Student: Which surface of the target does this nanobody cover? The target is a helix-turn-helix protein from Cyanobacteriota: MSRKDRRQEGDSPLEDLRLARTELTQDEFCVMIGIPRATYQRWIKGQTDAKPTIKQLKALARLLKIERIDDLPDDFGPRDRSHSQEEVE

The starting nanobody is: EVQLQASGGGLVQAGGSLRLSCAASGRISDDNAMAWFRQAPGKEREFVTAIYLITEYSSYTDSVKGRFTISRDNAKNTVYLEMNSLKPEDTAVYYCATAERFIPSLAHRLDSWDYWGQGTQVTVSS

Backbone model:
Amino acid sequence: MSRKDRRQEGDSPLEDLRLARTELTQDEFCVMIGIPRATYQRWIKGQTDAKPTIKQLKALARLLKIERIDDLPDDFGPRDRSHSQEEVE
Amino acid sequence: EVQLQASGGGLVQAGGSLRLSCAASGRISDDNAMAWFRQAPGKEREFVTAIYLITEYSSYTDSVKGRFTISRDNAKNTVYLEMNSLKPEDTAVYYCATAERFIPSLAHRLDSWDYWGQGTQVTVSS
Repeated sequence: MSRKDRRQEGDSPLEDLRLARTELTQDEFCVMIGIPRATYQRWIKGQTDAKPTIKQLKALARLLKIERIDDLPDDFGPRDRSHSQEEVE
Repeated sequence: EVQLQASGGGLVQAGGSLRLSCAASGRISDDNAMAWFRQAPGKEREFVTAIYLITEYSSYTDSVKGRFTISRDNAKNTVYLEMNSLKPEDTAVYYCATAERFIPSLAHRLDSWDYWGQGTQVTVSS
């Protein structure tokens, strides 16, 4: 399965990182960080805020080759969250 | 460079138990994985189990599920294989291995593993 074949419903920086920095499918990525796939889906769709445990955060950082806490996305949900975002027209 | 030392093999009767150890020299990162493979006489080396060290996610080949348990020592670069309810079919040389890039769906492949230890013989008599 190609890591590039997954269409996204929204523009999640976490999905961008998974696809750019790992060879892992969503299922494999979730298994290795220790979260249910349904929880991951809610995070990347912006349905809930991401609240990983410390172990999960360490696994995320290591799998994504992130060495500094400041390099983690502040929000795992879609960058453009119309209607539900603080940005207003 | 990583060097791996597998130990704990021996002769045991069917139904018995053994605990194998795999100690790594040098530094192993928590984002590494470690595995056990085995090779019976006249057969190819085959995957038994692996553990992803940071989250301790583990997977097993079907024939050992419920009988074997992989674990890590939190204080050391060591993993263990607890083998229970041993069968004559488990007779093999057991090898440990480590990988810097772990992909669960490819864990069964020999070329997924970067460093290999010397084997330890397990013999299960009927």

Tutor: It covers a mostly helical patch. The target's V31, M32, I33, A59 and L63 offer nonpolar surface, with L24 and the acidic E28 toward one side and the basic K58 and R62 toward the other. Numbering runs sequentially along each chain, without an antibody scheme. All structures and binding outcomes here are computed predictions, with nothing measured.

Student: What does S105G do in the binder's CDR3?

Tutor: The calculation favors it. Serine hydrogen-bonds to the target's E28 through both its side chain and its backbone, and glycine keeps only the backbone bond. The contacts don't explain the gain, but this variant becomes the template, the design against which the next substitution is compared.

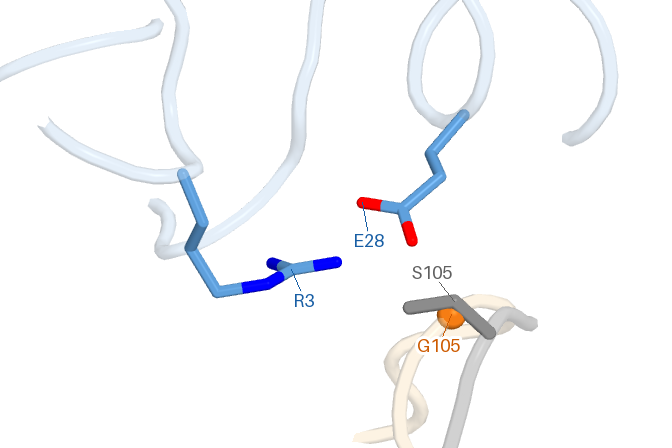
S105G near the target's R3 and E28, with the old side chain gray, the new one orange and target residues blue. Here and below, any dashes link polar atoms that lie close in one sampled model; the discussion ignores those that don't recur across predictions.

Student: And D30L, in CDR1?

Tutor: It is disfavored. The aspartate only grazes the target's R62, and with leucine there is no reliable predicted pose. So faint a contact says little about the cause.

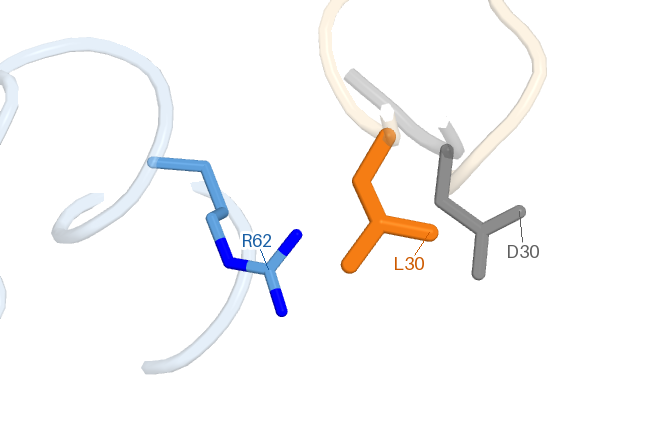
D30L laid onto the earlier design's pose, beside the target's R62.

Student: What about G105R, back in CDR3?

Tutor: This substitution is favored. Arginine keeps the backbone hydrogen bond to the target's E28, packs against that residue and forms a salt bridge with it. It also hydrogen-bonds to the backbone of the target's E23. Its long, positively charged side chain plausibly suits this acidic edge, and R105 joins the template.

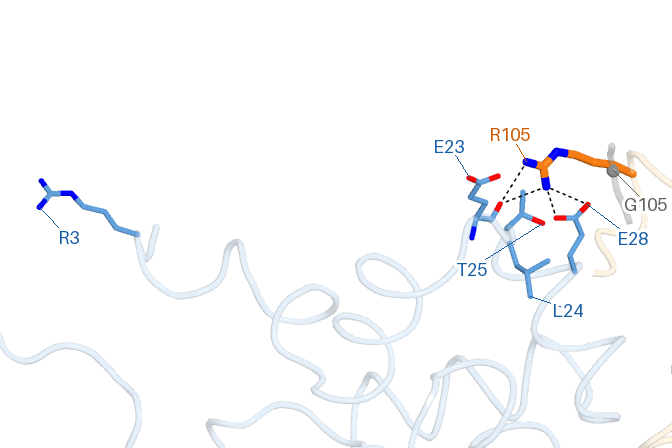
G105R with the target's R3, E23, L24, T25 and E28.

Student: How does A99V fare, earlier in CDR3?

Tutor: The calculation is essentially indifferent. Neither residue makes a lasting contact with the target. Nearby, the binder's R101 loses a salt bridge to the target's E23 and comes close to the like-charged K65, without an evident net cost. The template keeps A99.

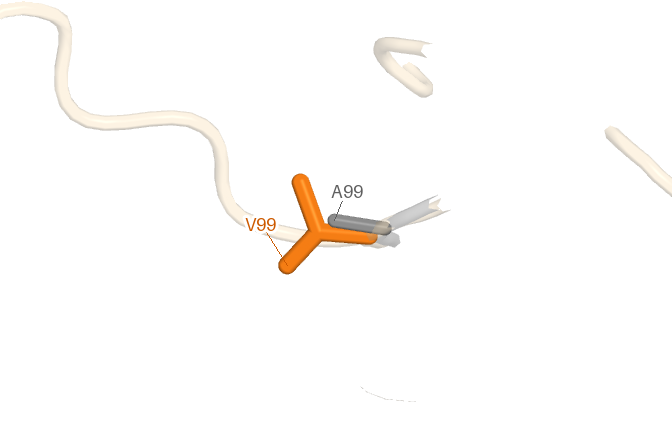
A99V, with no target residue close enough to be drawn.

Student: What happens with D31E in CDR1?

Tutor: It comes out disfavored. Aspartate rests against the target's R62, whereas glutamate, with the same charge and an extra methylene, finds no stable contact. The binder's N32 instead packs against R62 and hydrogen-bonds to it, apparently without making up the difference. Charge alone seems insufficient here.

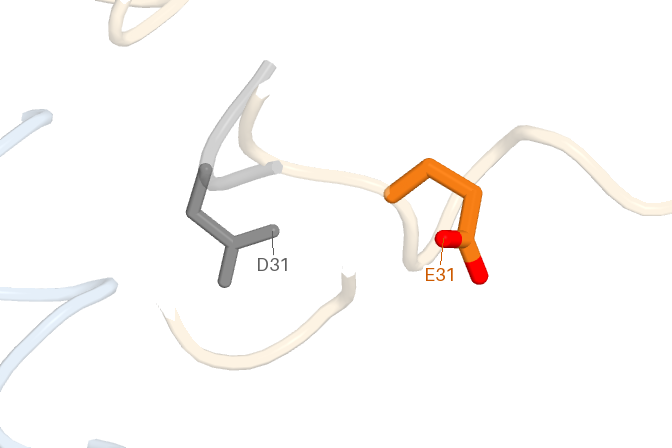
D31E, with the old binder laid onto the new pose and no target residue near enough to draw.

Student: And R105N in CDR3?

Tutor: The calculation strongly disfavors it. Asparagine still touches and hydrogen-bonds to the target's E28, but the salt bridge, the backbone bond to E28 and the bond to E23 all disappear. Those losses may contribute, though even glycine holds the backbone bond, so reach and charge need not be the whole story.

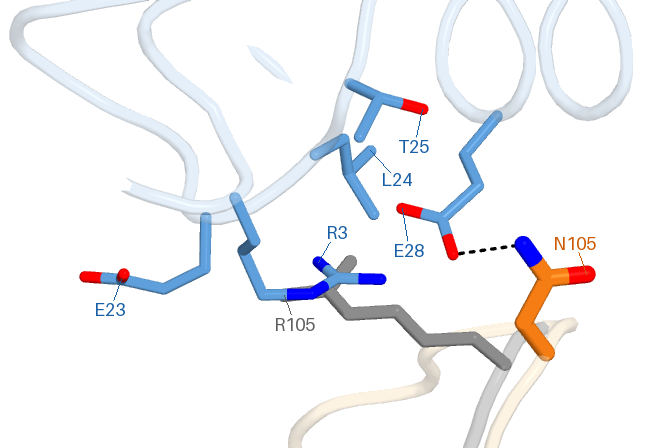
R105N with the target's R3, E23, L24, T25 and E28.

Student: What does I103N do in the same loop?

Tutor: It is heavily disfavored. In the template, isoleucine lies against the target's E23 and L24, and with asparagine the complex has no dependable pose. A polar amide is probably a poor replacement for a branched hydrocarbon next to a leucine.

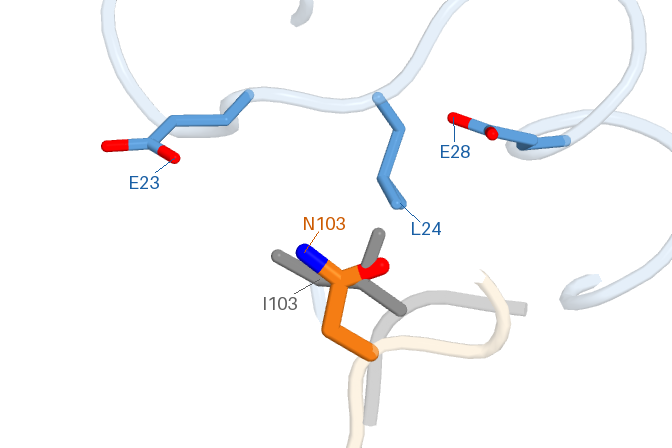
I103N beside the target's E23, L24 and E28.

Student: And its neighbor, with F102K?

Tutor: That variant is also strongly disfavored. The phenylalanine ring sits against the target's M32, and the lysine variant cannot be placed with confidence. Methionine's flexible, sulfur-containing chain generally pairs well with aromatic rings, which a charged lysine is unlikely to imitate.

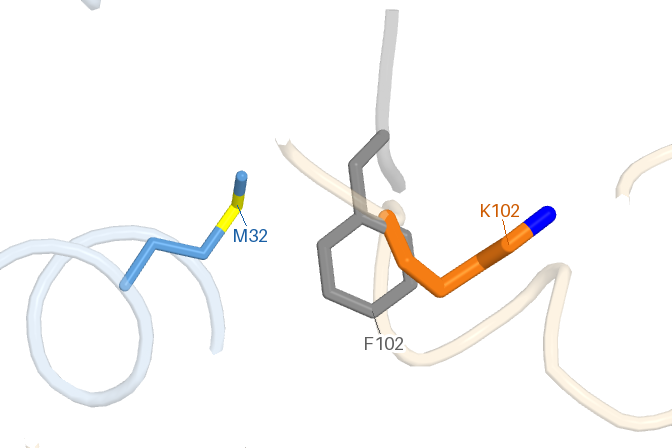
F102K beside the target's M32.

Student: Over in CDR2, what about I54F?

Tutor: The calculation favors this one. Isoleucine packs against the target's K58, A59 and R62. Phenylalanine keeps these, extends to K55 and adds a hydrogen bond to K55 through its own backbone, although the binder's D31 stops packing against R62. The broad ring probably fits well over alanine and the hydrocarbon stems of the basic residues. The template now carries F54 and R105.

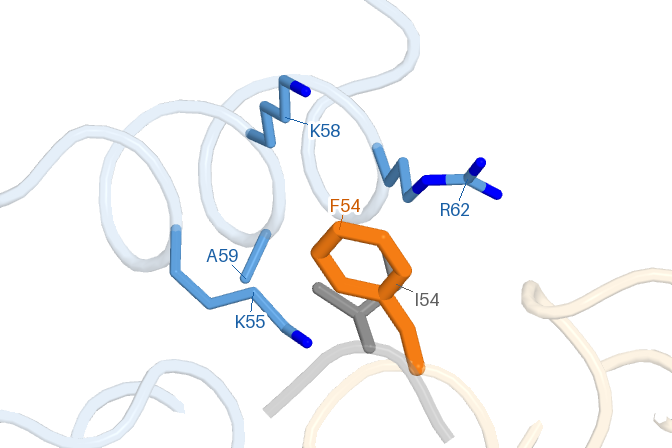
I54F against the target's K55, K58, A59 and R62.

Student: How does I103S in CDR3 compare?

Tutor: It is disfavored. Serine gives up isoleucine's packing on the target's E23 and L24 and hydrogen-bonds to E28 instead. The binder's D31 also gains packing on the target's R62, as does R105 on T25. Taken with the asparagine result, this suggests that nonpolar contact is worth more here than a polar group.

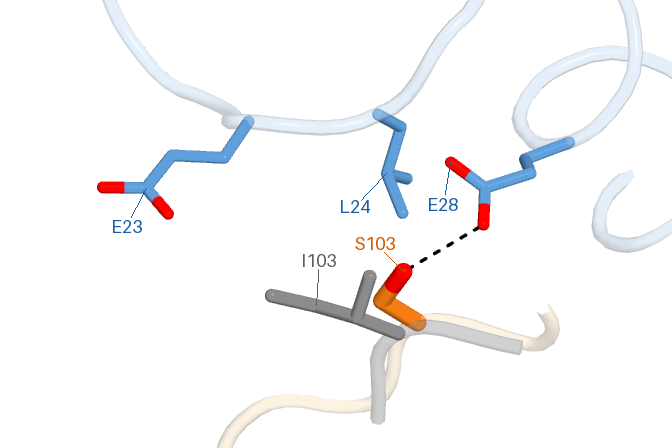
I103S with the target's E23, L24 and E28.

Student: What about R105S, which restores the starting residue?

Tutor: It is neither favored nor disfavored to any clear degree. Serine hydrogen-bonds to the target's E28 through backbone and side chain, without arginine's salt bridge, packing or bond to E23. That is surprising after the earlier gains at this position. The template now has F54, so the background may matter, and the salt bridge appears dispensable in it. R105 stays.

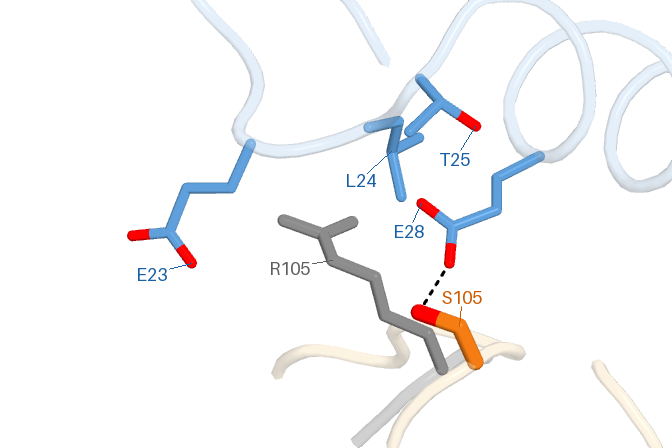
R105S with the target's E23, L24, T25 and E28.

Student: And D30L in CDR1, on the current template?

Tutor: This time the prediction is about level. Leucine packs against the target's R62, which aspartate only brushes, but the added contact brings no clear benefit, so D30 remains. The same substitution was disfavored earlier, a reminder that a result can depend on the rest of the binder.

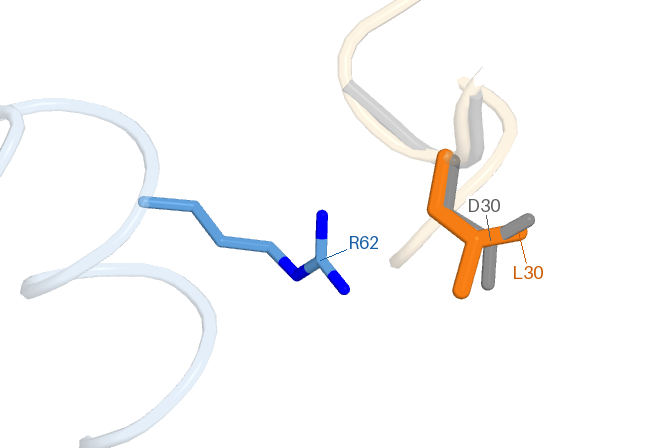
D30L beside the target's R62.

Student: What does F102V do in CDR3?

Tutor: The calculation disfavors it by a wide margin. The ring's contact with the target's M32 gives way to an uncertain pose. Valine is nonpolar, yet it fares badly just as lysine does, so this position likely needs the size or flat face of phenylalanine.

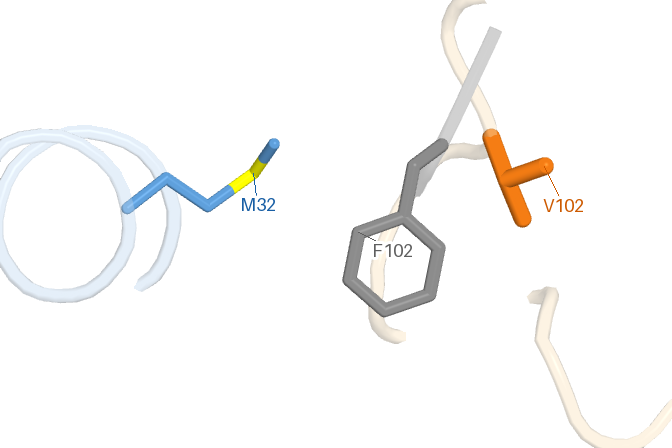
F102V laid onto the earlier design's pose, near the target's M32.

Student: And D31W in CDR1?

Tutor: Tryptophan is disfavored. In this template, D31 forms a salt bridge with the target's R62, which the indole trades for packing on K58, A59 and R62. Meanwhile the binder's F54 loses its contact with R62, T55 its hydrogen bond to the target's M32 backbone, and Y57 its packing on M32. The bulky ring may be competing for the surface under F54 and unsettling CDR2.

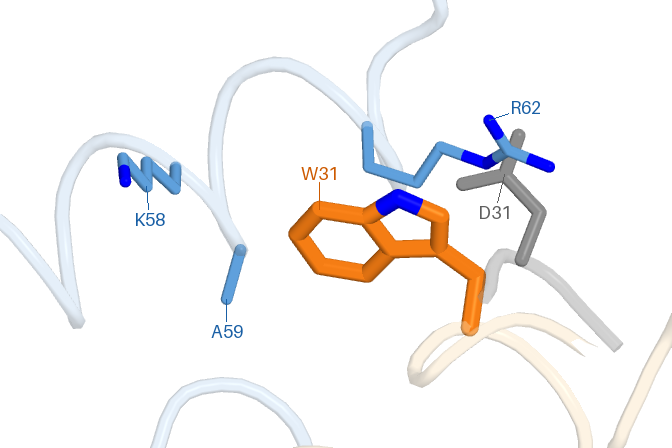
D31W against the target's K58, A59 and R62.

Student: What happens with Y57V in CDR2?

Tutor: It is sharply disfavored. Tyrosine spans the target's V31 and M32, while valine reaches only V31. The binder's D31 gains packing on the target's R62, but leaving M32 less covered probably matters more.

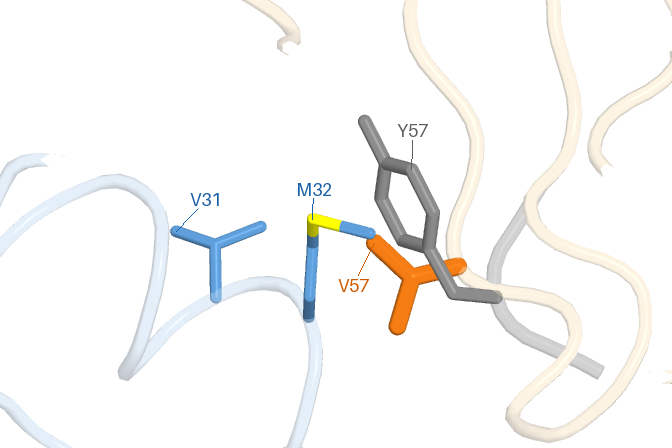
Y57V beside the target's V31 and M32.

Student: How about R105K in CDR3?

Tutor: The calculation strongly disfavors lysine. Arginine engages the target's E23 and E28, whereas this variant yields no trustworthy pose despite keeping the charge. Since uncharged serine is tolerated on the same template, position 105 follows no simple rule of charge or length, and the contacts leave the drop unexplained.

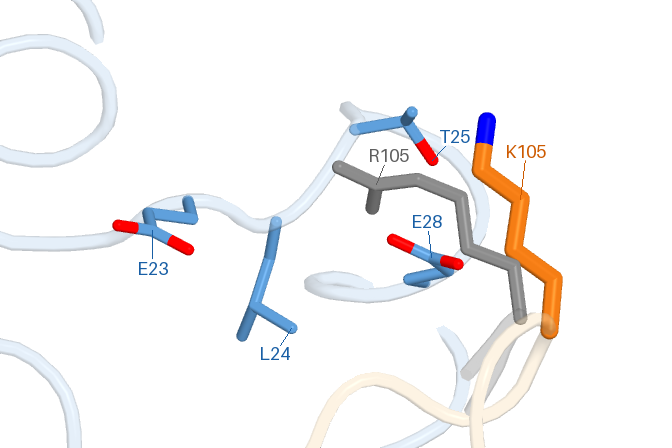
R105K with the target's E23, L24, T25 and E28.

Student: And Y57F in CDR2?

Tutor: It makes no appreciable difference. Phenylalanine covers the target's V31 and M32 as tyrosine does, which suggests that the ring does the work and the hydroxyl adds little. The template keeps Y57.

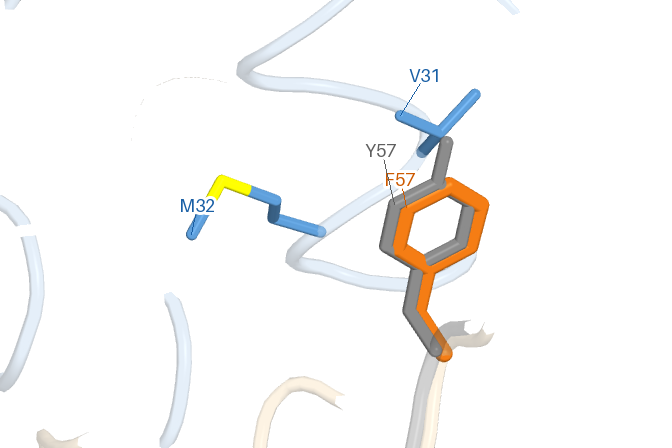
Y57F against the target's V31 and M32.

Student: What about Y57S at that position?

Tutor: Serine is strongly disfavored. It still touches the target's V31 and adds a hydrogen bond to its backbone, but loses M32. Both small replacements give up that methionine and fare poorly, while phenylalanine retains it and holds level, so aromatic coverage of M32 is the likely requirement.

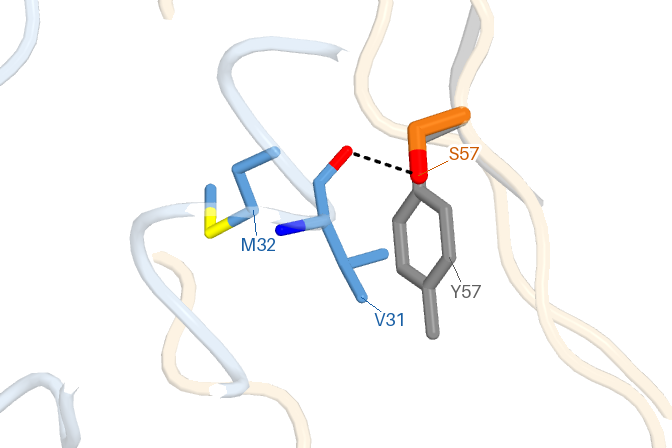
Y57S beside the target's V31 and M32.

Student: Which design comes out best overall?

Tutor: The one carrying I54F+S105R, with arginine reached by way of glycine. The calculation favors it greatly over the start, although its predicted interface is only moderately confident. Its sequence is: EVQLQASGGGLVQAGGSLRLSCAASGRISDDNAMAWFRQAPGKEREFVTAIYLFTEYSSYTDSVKGRFTISRDNAKNTVYLEMNSLKPEDTAVYYCATAERFIPRLAHRLDSWDYWGQGTQVTVSS

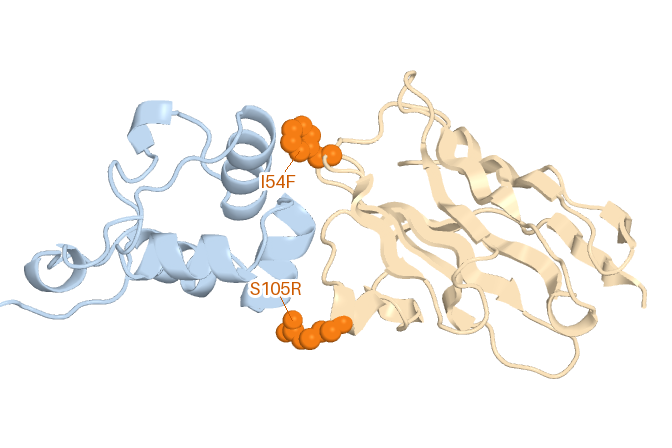
The whole final complex, with the target pale blue, the binder pale orange and the side chains that differ from the start as orange spheres.

Student: So what does this target want from a binder?

Tutor: The predictions favor nonpolar cover around the target's M32, with phenylalanine at binder position 102 and tyrosine or phenylalanine at 57. The binder's Y52, T55 and P104 also touch M32, but are untested. On the flanks, they favor phenylalanine at 54, lying along the target's K55, K58, A59 and R62, and isoleucine at 103 against E23 and L24.

Among the polar contacts, they prefer aspartate at binder position 31, facing the target's R62, and arginine at 105, facing E28, though serine does about as well there alongside F54. They weigh against small residues at 57, valine or lysine at 102, polar residues at 103, glutamate or tryptophan at 31, and asparagine or lysine at 105. Keeping a charge or adding a hydrogen bond is no assurance of better predicted binding.